Remodelling a helical minibinder against stromal cell-derived factor 1

The starting design was a 74-residue minibinder that laid its second and third helices against stromal cell-derived factor 1, a chemokine from Xenopus tropicalis.

Target sequence: KPVSLVYRCPCRYFESNVPKSNIKHLKILSTSNCSLQIVARLKHNGKQICLDPKTKWIQEYLEKALNKKVKT

Starting binder: GYEELFEEFLKAAKRRDKEAMKDLFQEAQGLYMDAIEELEEEGEDSEEAIARVKTAEKYFDAMDKIFDRVMEQS

Structure prediction before any mutation:
């Protein structure tokens, strides 16, 4: 369910050159009136960043995550 | 906090240092994400979590507007 108190797209900048090995975990953030936003927690600095959804391996991740929920 | 981050963002904007602005805006973006995460964990009835999200949103909106103006200038 979208976070109802967030009215804007918090992802303004997207990183495209983030190696998978630097990513601690990913999550999908859904907010009102925004496309799905892919948020990663980085291992080396502990910061959260937004990932470019056009990146091929991220699209594969999203497909697996959605299919995993459906296939149960 | 946000006040110090916003002051550095304004300094970068005055000198049109787009790389510094991007770095500071990304830091603000991360703090905004942290505030949203805290709201999800604490619940939408937590006044402190709501205040953190609203504060982050106000600064983020201001940075967004300033950044757009600088990026429109060639």
């Amino acid at each position: 369910k979208p976070v109802s108190l967030v009215y804007r797209c918090p992802c303004r900048y997207f990183e495209s050159n983030v190696p998978k090995s630097n990513i601690k975990h990913l999550k999908i953030l859904s907010t009102s009136n925004c496309s799905l936003q892919i948020v990663a927690r980085l291992k080396h600095n502990g910061k959260q960043i937004c990932l470019d959804p056009k990146t091929k391996w991220i699209q594969e991740y999203l497909e697996k995550a959605l299919n995993k929920k459906v296939k149960t | 906090g946000y006040e110090e981050l916003f002051e550095e963002f304004l300094k970068a904007a005055k000198r049109r240092d787009k790389e510094a602005m991007k770095d500071l805006f990304q830091e603000a973006q991360g703090l905004y994400m942290d505030a949203i995460e805290e709201l999800e964990e604490e619940g939408e009835d937590s006044e402190e979590a709501i205040a953190r999200v609203k504060t982050a949103e106000k600064y983020f909106d201001a940075m967004d507007k300033i950044f757009d103006r600088v990026m429109e200038q060639s």

Helix 2 ran from the target's Y13 past its P10 to the strands bearing its K27, R41 and Q48, while acidic residues on helix 3 faced target R8 and R12. All structures and outcomes here came from prediction, with no laboratory measurement behind them. Each step made replacements in the parent, the best binder so far, and was judged against it.

Step 1 combined M33Y, E44M and F67D. Binder M33 had nestled among target P10, C11, L29, V39 and Q48, E44 had hydrogen-bonded to target S4, and F67 had grazed target R12 and Y13. Computed binding went down. No reliable binding arrangement emerged, though tyrosine may have been too bulky for methionine's place.

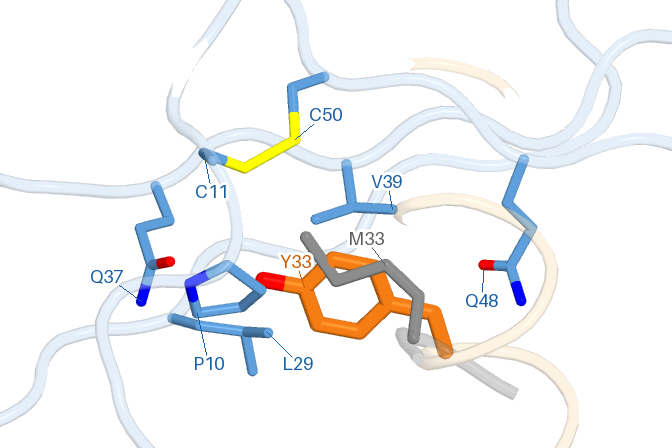
M33Y beside target P10, V39 and Q48, with the old side chain gray, the new one orange and target residues blue. The close-ups each come from a single predicted structure, whose polar contacts are dashed; some don't hold up in repeat predictions, and the text doesn't count them.

Step 2 tried Q26V, D34L and L39W. Binder Q26 had hydrogen-bonded to target E15, D34 had formed a salt bridge with target R41, and L39 had rested on target L5. The variant was expected to be a far weaker binder. Its position was uncertain, but removing two polar partners could have been costly.

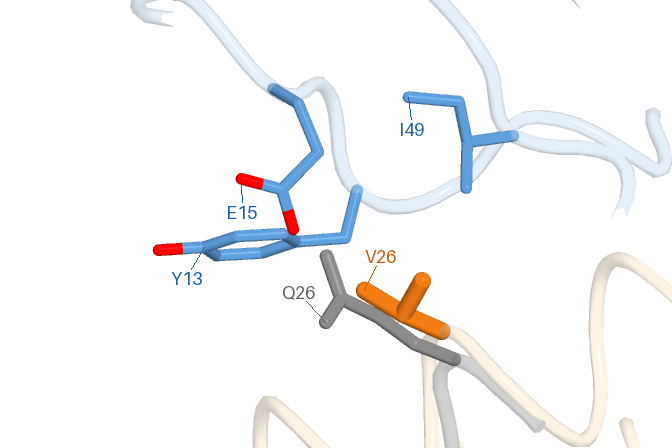
Q26V with target Y13, E15 and I49.

Step 3 altered the same contacts with Q26F, D34L and L39D. Computed binding fell steeply, again without a trustworthy complex. The shared D34L suggested that target R41 favored an acidic neighbor, although neither step isolated it.

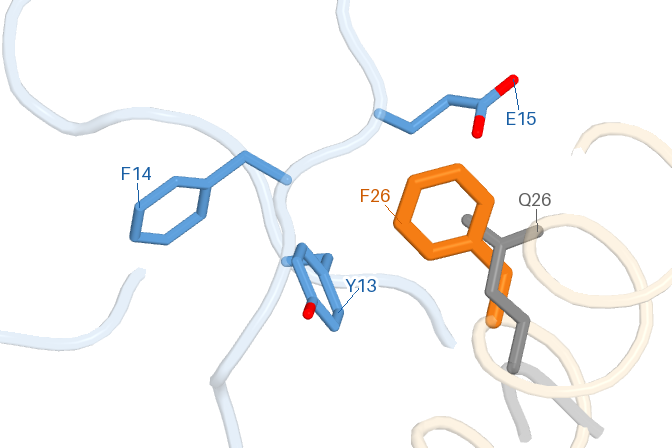
Q26F with target Y13, F14 and E15.

Step 4 introduced Y32W, E40W and F60E. Binder Y32 and F60 had both lain against target R8 and P10, and E40 against target V3. Predicted binding was far weaker. The new contacts could not be established; enlarging one ring and exchanging the other for a charge perhaps spoiled the fit around the proline.

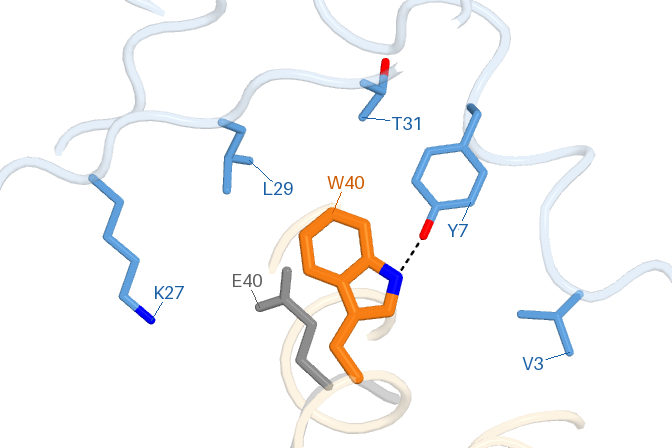
E40W with target V3, Y7 and K27.

Step 5 made M33L alone, in the largely nonpolar patch around target P10 and V39. Computed binding went up, and this design became the parent. Leucine kept target P10, V39 and Q48, gave up C11 and L29, and reached I49. Being shorter and less flexible than methionine, it probably lost less freedom on settling there.

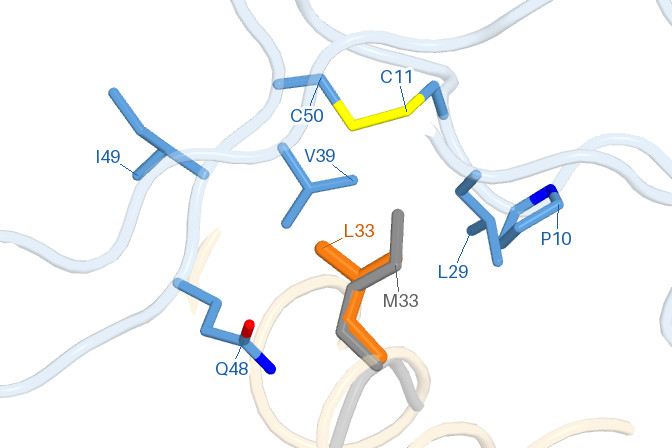
M33L with target P10, V39, Q48 and I49.

Step 6 brought together Q26T, E44N and D64R. Binder Q26 and E44 had hydrogen-bonded to target E15 and S4 respectively, and D64 had paired with target R8 and R12. Computed binding held about level, so the parent stayed. T26 made only glancing contact, N44 bonded through the backbone to target K1, and R64 approached the like charge of target R12. New packing on target Y7 may have compensated.

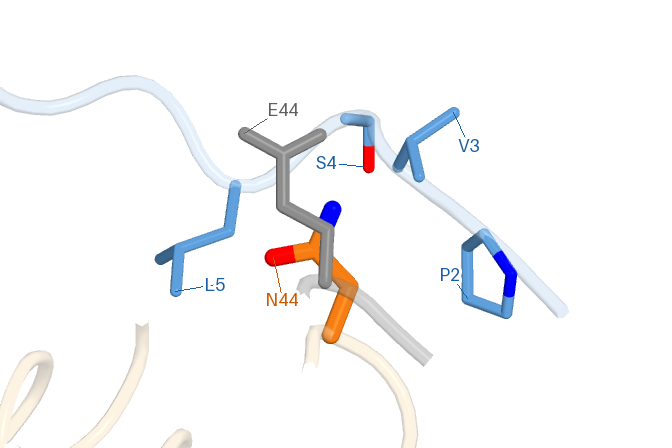
E44N with target V3, S4 and L5.

Step 7 tested G30S, D45E and D68R. Binder G30 had just brushed target Q48, and neither aspartate had a lasting contact in this parent. The result was expected to be a stronger binder, and all three replacements were carried forward. S30 hydrogen-bonded to the backbone of target Q48, while E45 and R68 found no steady partner. A small hydroxyl reaching the strand was the likeliest explanation, but it was not tested alone.

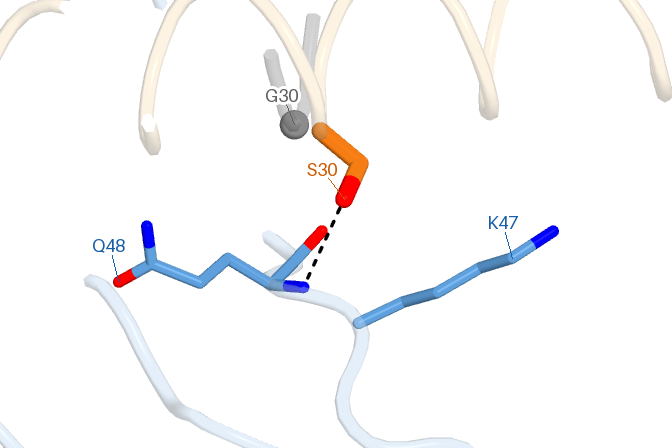
G30S with target K47 and Q48.

Step 8 made Q29V, Y32F and D64N. Binder Q29 had bonded to the target backbone at R12 and Y13, Y32 had done so at R8, and D64 had paired with target R12. Predicted binding scarcely moved, and the parent was kept. All those bonds disappeared, but F32 packed against target V6, R8 and P10, and binder Q26 found the backbone of target Q48, possibly balancing the losses.

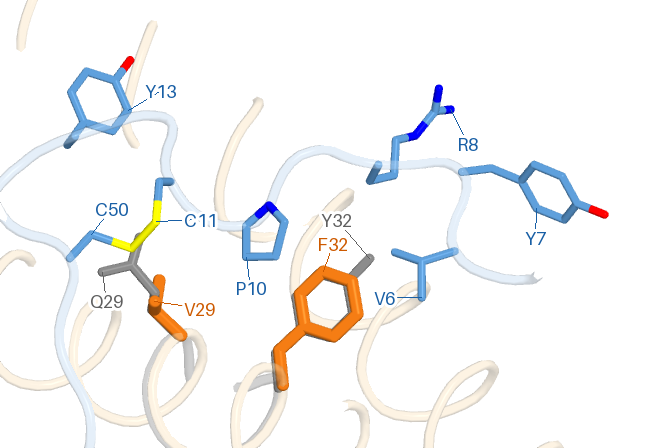
Y32F and Q29V with target R8, P10, Y13 and C50.

Step 9 paired Q26K with E27D. Binder Q26 had touched target Y13 and E15, while E27 had hardly reached target K47. Computed binding went up slightly, making this the new parent. K26 stayed against target Y13 and formed a salt bridge with E15, and D27 formed another with target K47. Better charge matching plausibly helped, though the two contributions could not be separated.

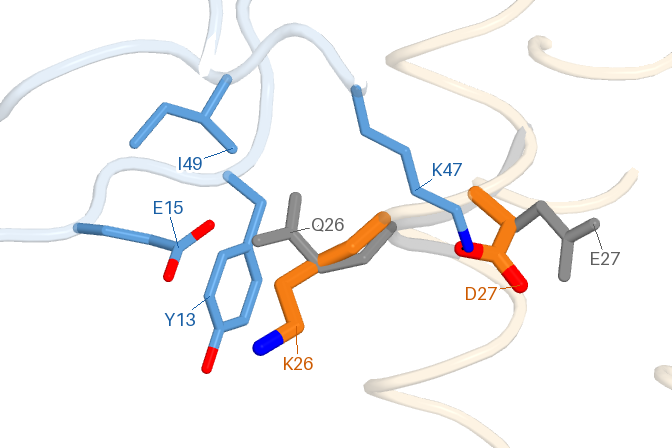
Q26K and E27D with target Y13, E15 and K47.

Step 10 applied S30L and L33M to the serine bonded to target Q48 and the leucine against target P10 and V39. A far weaker binder was predicted. L30 leaned on target K47 and Q48 without the hydrogen bond, and M33 exchanged target Q48 for C50. Methionine had already fared worse here, and bulk at position 30 probably added to the cost.

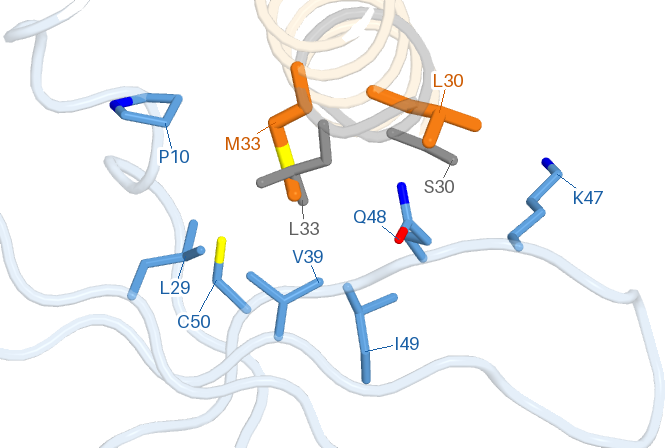
L33M and S30L with target P10, V39, K47 and Q48.

Step 11 tried K26F and Y32F, where binder K26 had paired with target E15 and Y32 had bonded to the backbone of target R8. Computed binding dropped. F26 still met target Y13, and F32 target Y7 and P10, but both polar links were gone. Since step 8 had tolerated Y32F, suspicion fell more on K26F.

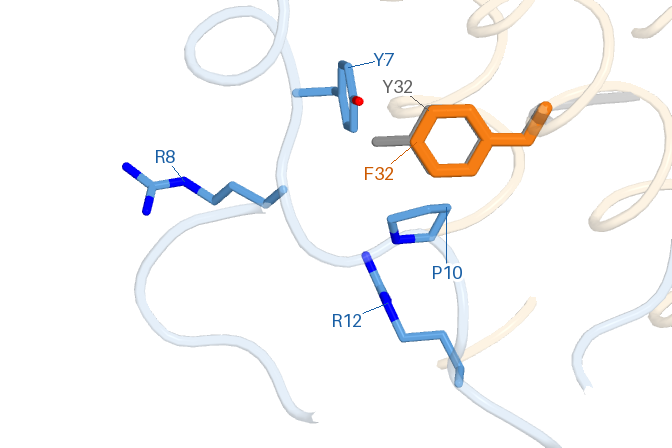
Y32F with target Y7, R8 and P10.

Step 12 combined E44D and V53Y. Binder E44 had held the backbone of target K1, and V53 had touched target V6 and Y7. This variant was expected to be a weaker binder. D44 contacted target S4 and L5 instead, Y53 kept only V6, and binder K26 and Y32 lost their polar links. The shorter acid or the larger ring may have displaced the target's N-terminal segment.

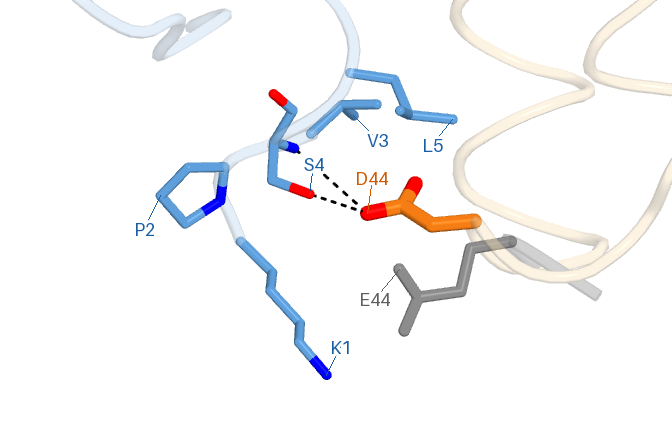
E44D with target K1, S4 and L5.

Step 13 made only K54L, at a lysine that had packed against target V6 and bonded to its backbone. Computed binding was essentially unchanged, and the parent remained. Leucine preserved the packing without the hydrogen bond, suggesting that this bond contributed little.

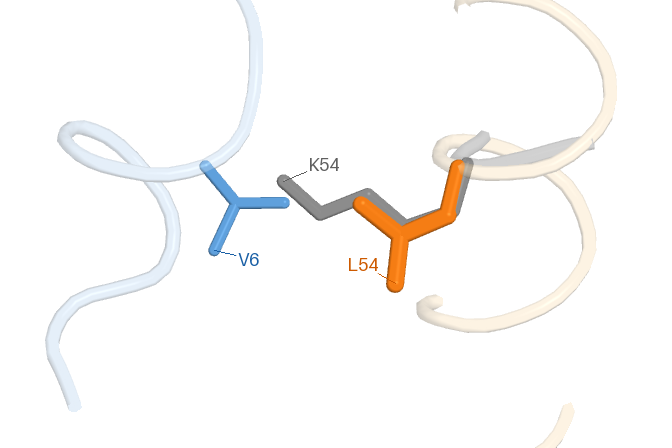
K54L with target V6.

Step 14 introduced L33H, D34P and E40L. Binder L33 had covered target P10 and V39, while D34 and E40 had paired with target R41 and K27 respectively. Computed binding went down sharply, and the binder could not be placed with confidence. Proline tends to break helices, and polar histidine probably suited the nonpolar patch poorly.

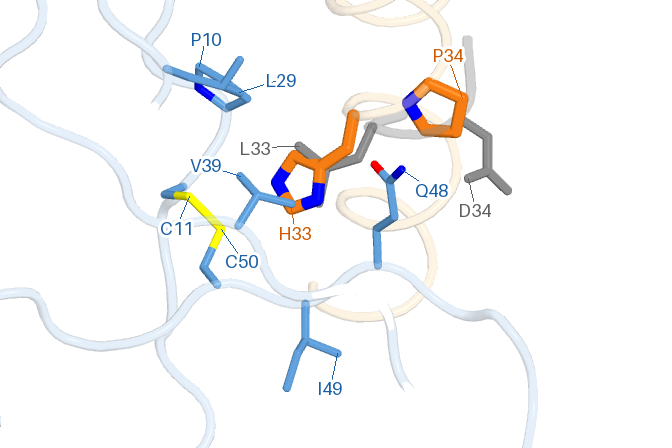
L33H and D34P with target P10, V39 and Q48.

Step 15 tested Q29I, Y32N and E40W, at the two residues bonded to the backbone of target R8, R12 and Y13 and the acid facing target K27. The expected result was much weaker binding. I29 touched target Y13, N32 target P10, and W40 target K1 and V3, with none of the former bonds. Unlike step 8, this also removed the ring at position 32, which may have mattered.

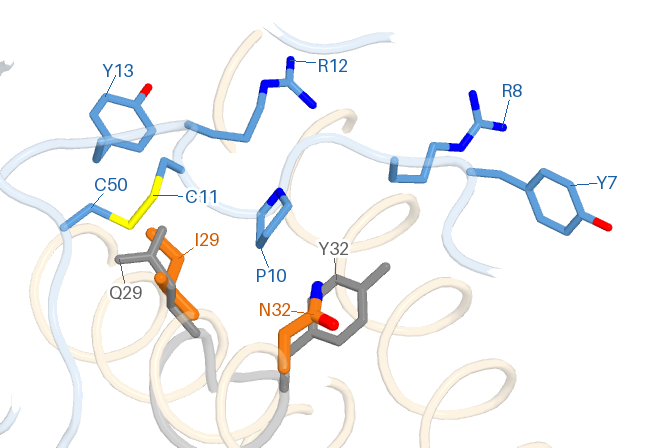
Q29I and Y32N with target R8, P10, R12 and Y13.

Step 16 examined the partner of target K27 by itself, with E40L. Computed binding stayed about the same, and the replacement was not adopted. Leucine packed against target V3 instead. The salt bridge thus seemed dispensable, pointing to L33H or D34P as the trouble in step 14.

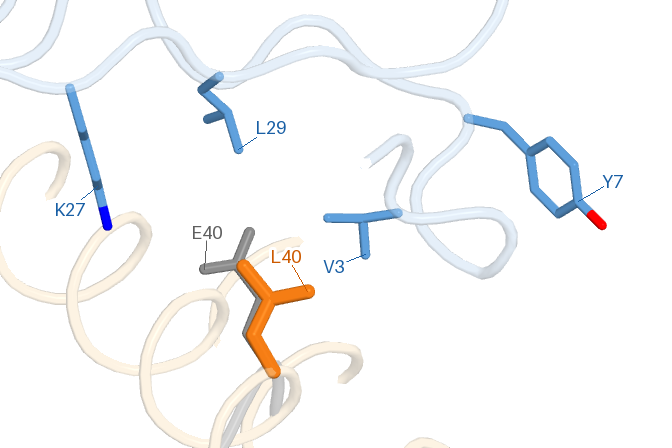
E40L with target V3, Y7 and K27.

Step 17 made E44F and D64E, at residues that had engaged target K1 and R12 respectively. No clear change in predicted binding followed, so the parent stood. F44 spread over target K1, V3 and V6, and E64 kept the salt bridge. Extra packing on a probably mobile chain end apparently earned little.

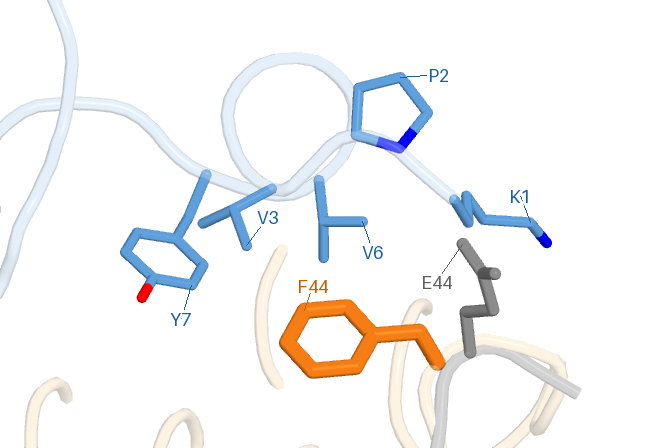
E44F with target K1, V3 and V6.

Step 18 combined D27E, I36L and E44Q. Binder D27 had paired with target K47, I36 had rested on target Y7 and P10, and E44 had held target K1. The variant was expected to bind about as well as the parent, which was retained. E27 lost the salt bridge, L36 kept only target P10, and Q44 grazed target L5. The contacts did not clearly explain why these losses cost so little.

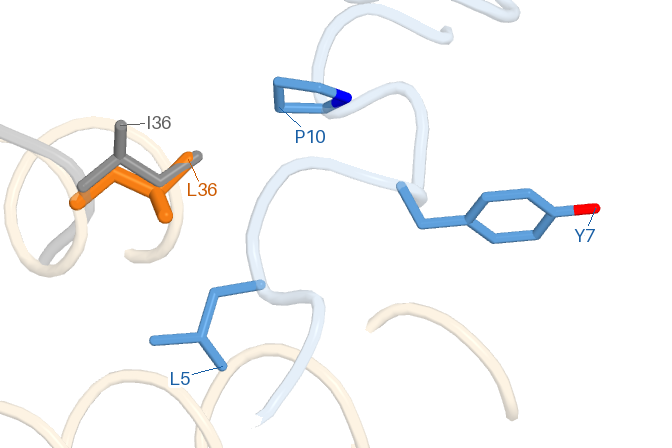
I36L with target L5, Y7 and P10.

Step 19 paired K22L with Y32F. Binder K22 had skimmed target Y13, and Y32 had packed on target Y7 and P10 while bonding to R8. Computed binding remained level, and neither replacement was kept. L22 settled on target Y13 and F32 retained the packing, suggesting that the ring mattered more than its hydroxyl.

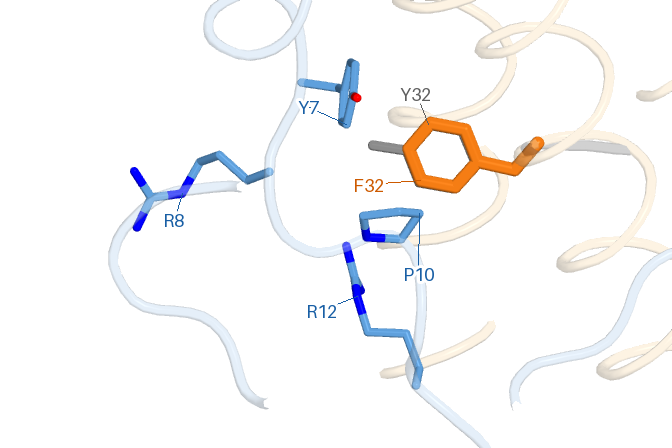
Y32F with target Y7, R8, P10 and R12.

The best design was therefore that of step 9, carrying Q26K, E27D, G30S, M33L, D45E and D68R. It was expected to be a far stronger binder than the start, with moderate confidence in its modelled interface.

Final binder: GYEELFEEFLKAAKRRDKEAMKDLFKDAQSLYLDAIEELEEEGEESEEAIARVKTAEKYFDAMDKIFRRVMEQS

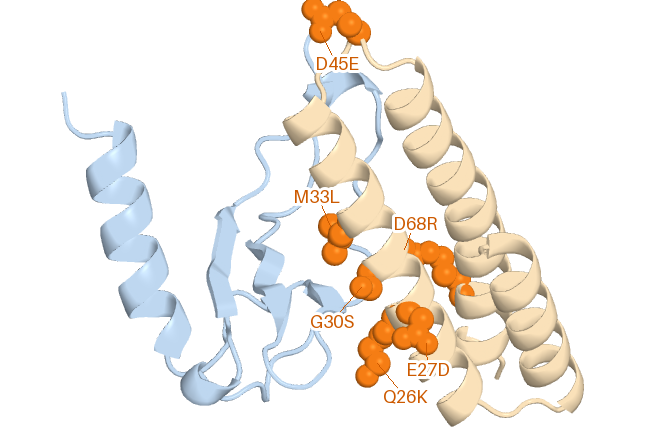
The final complex, with the target pale blue, the binder pale orange and side chains differing from the start as orange spheres.

The predictions favored an interface carried mainly by binder helix 2. The clearest preference was leucine at 33 against target P10 and V39. Combined replacements also supported serine at 30 beside the backbone of target Q48, tyrosine or phenylalanine at 32, and lysine at 26 facing target E15. In the best design, acids at 27, 34 and 37 met target K47, R41 and K27, and those at 57, 61 and 64 met target R8 and R12. Binder positions 40, 54 and 64 tolerated some variety. The predictions disfavored combinations that put bulk at 30, a ring at 33 or a nonpolar residue at 26, or that removed the ring at 32 or the acid at 34.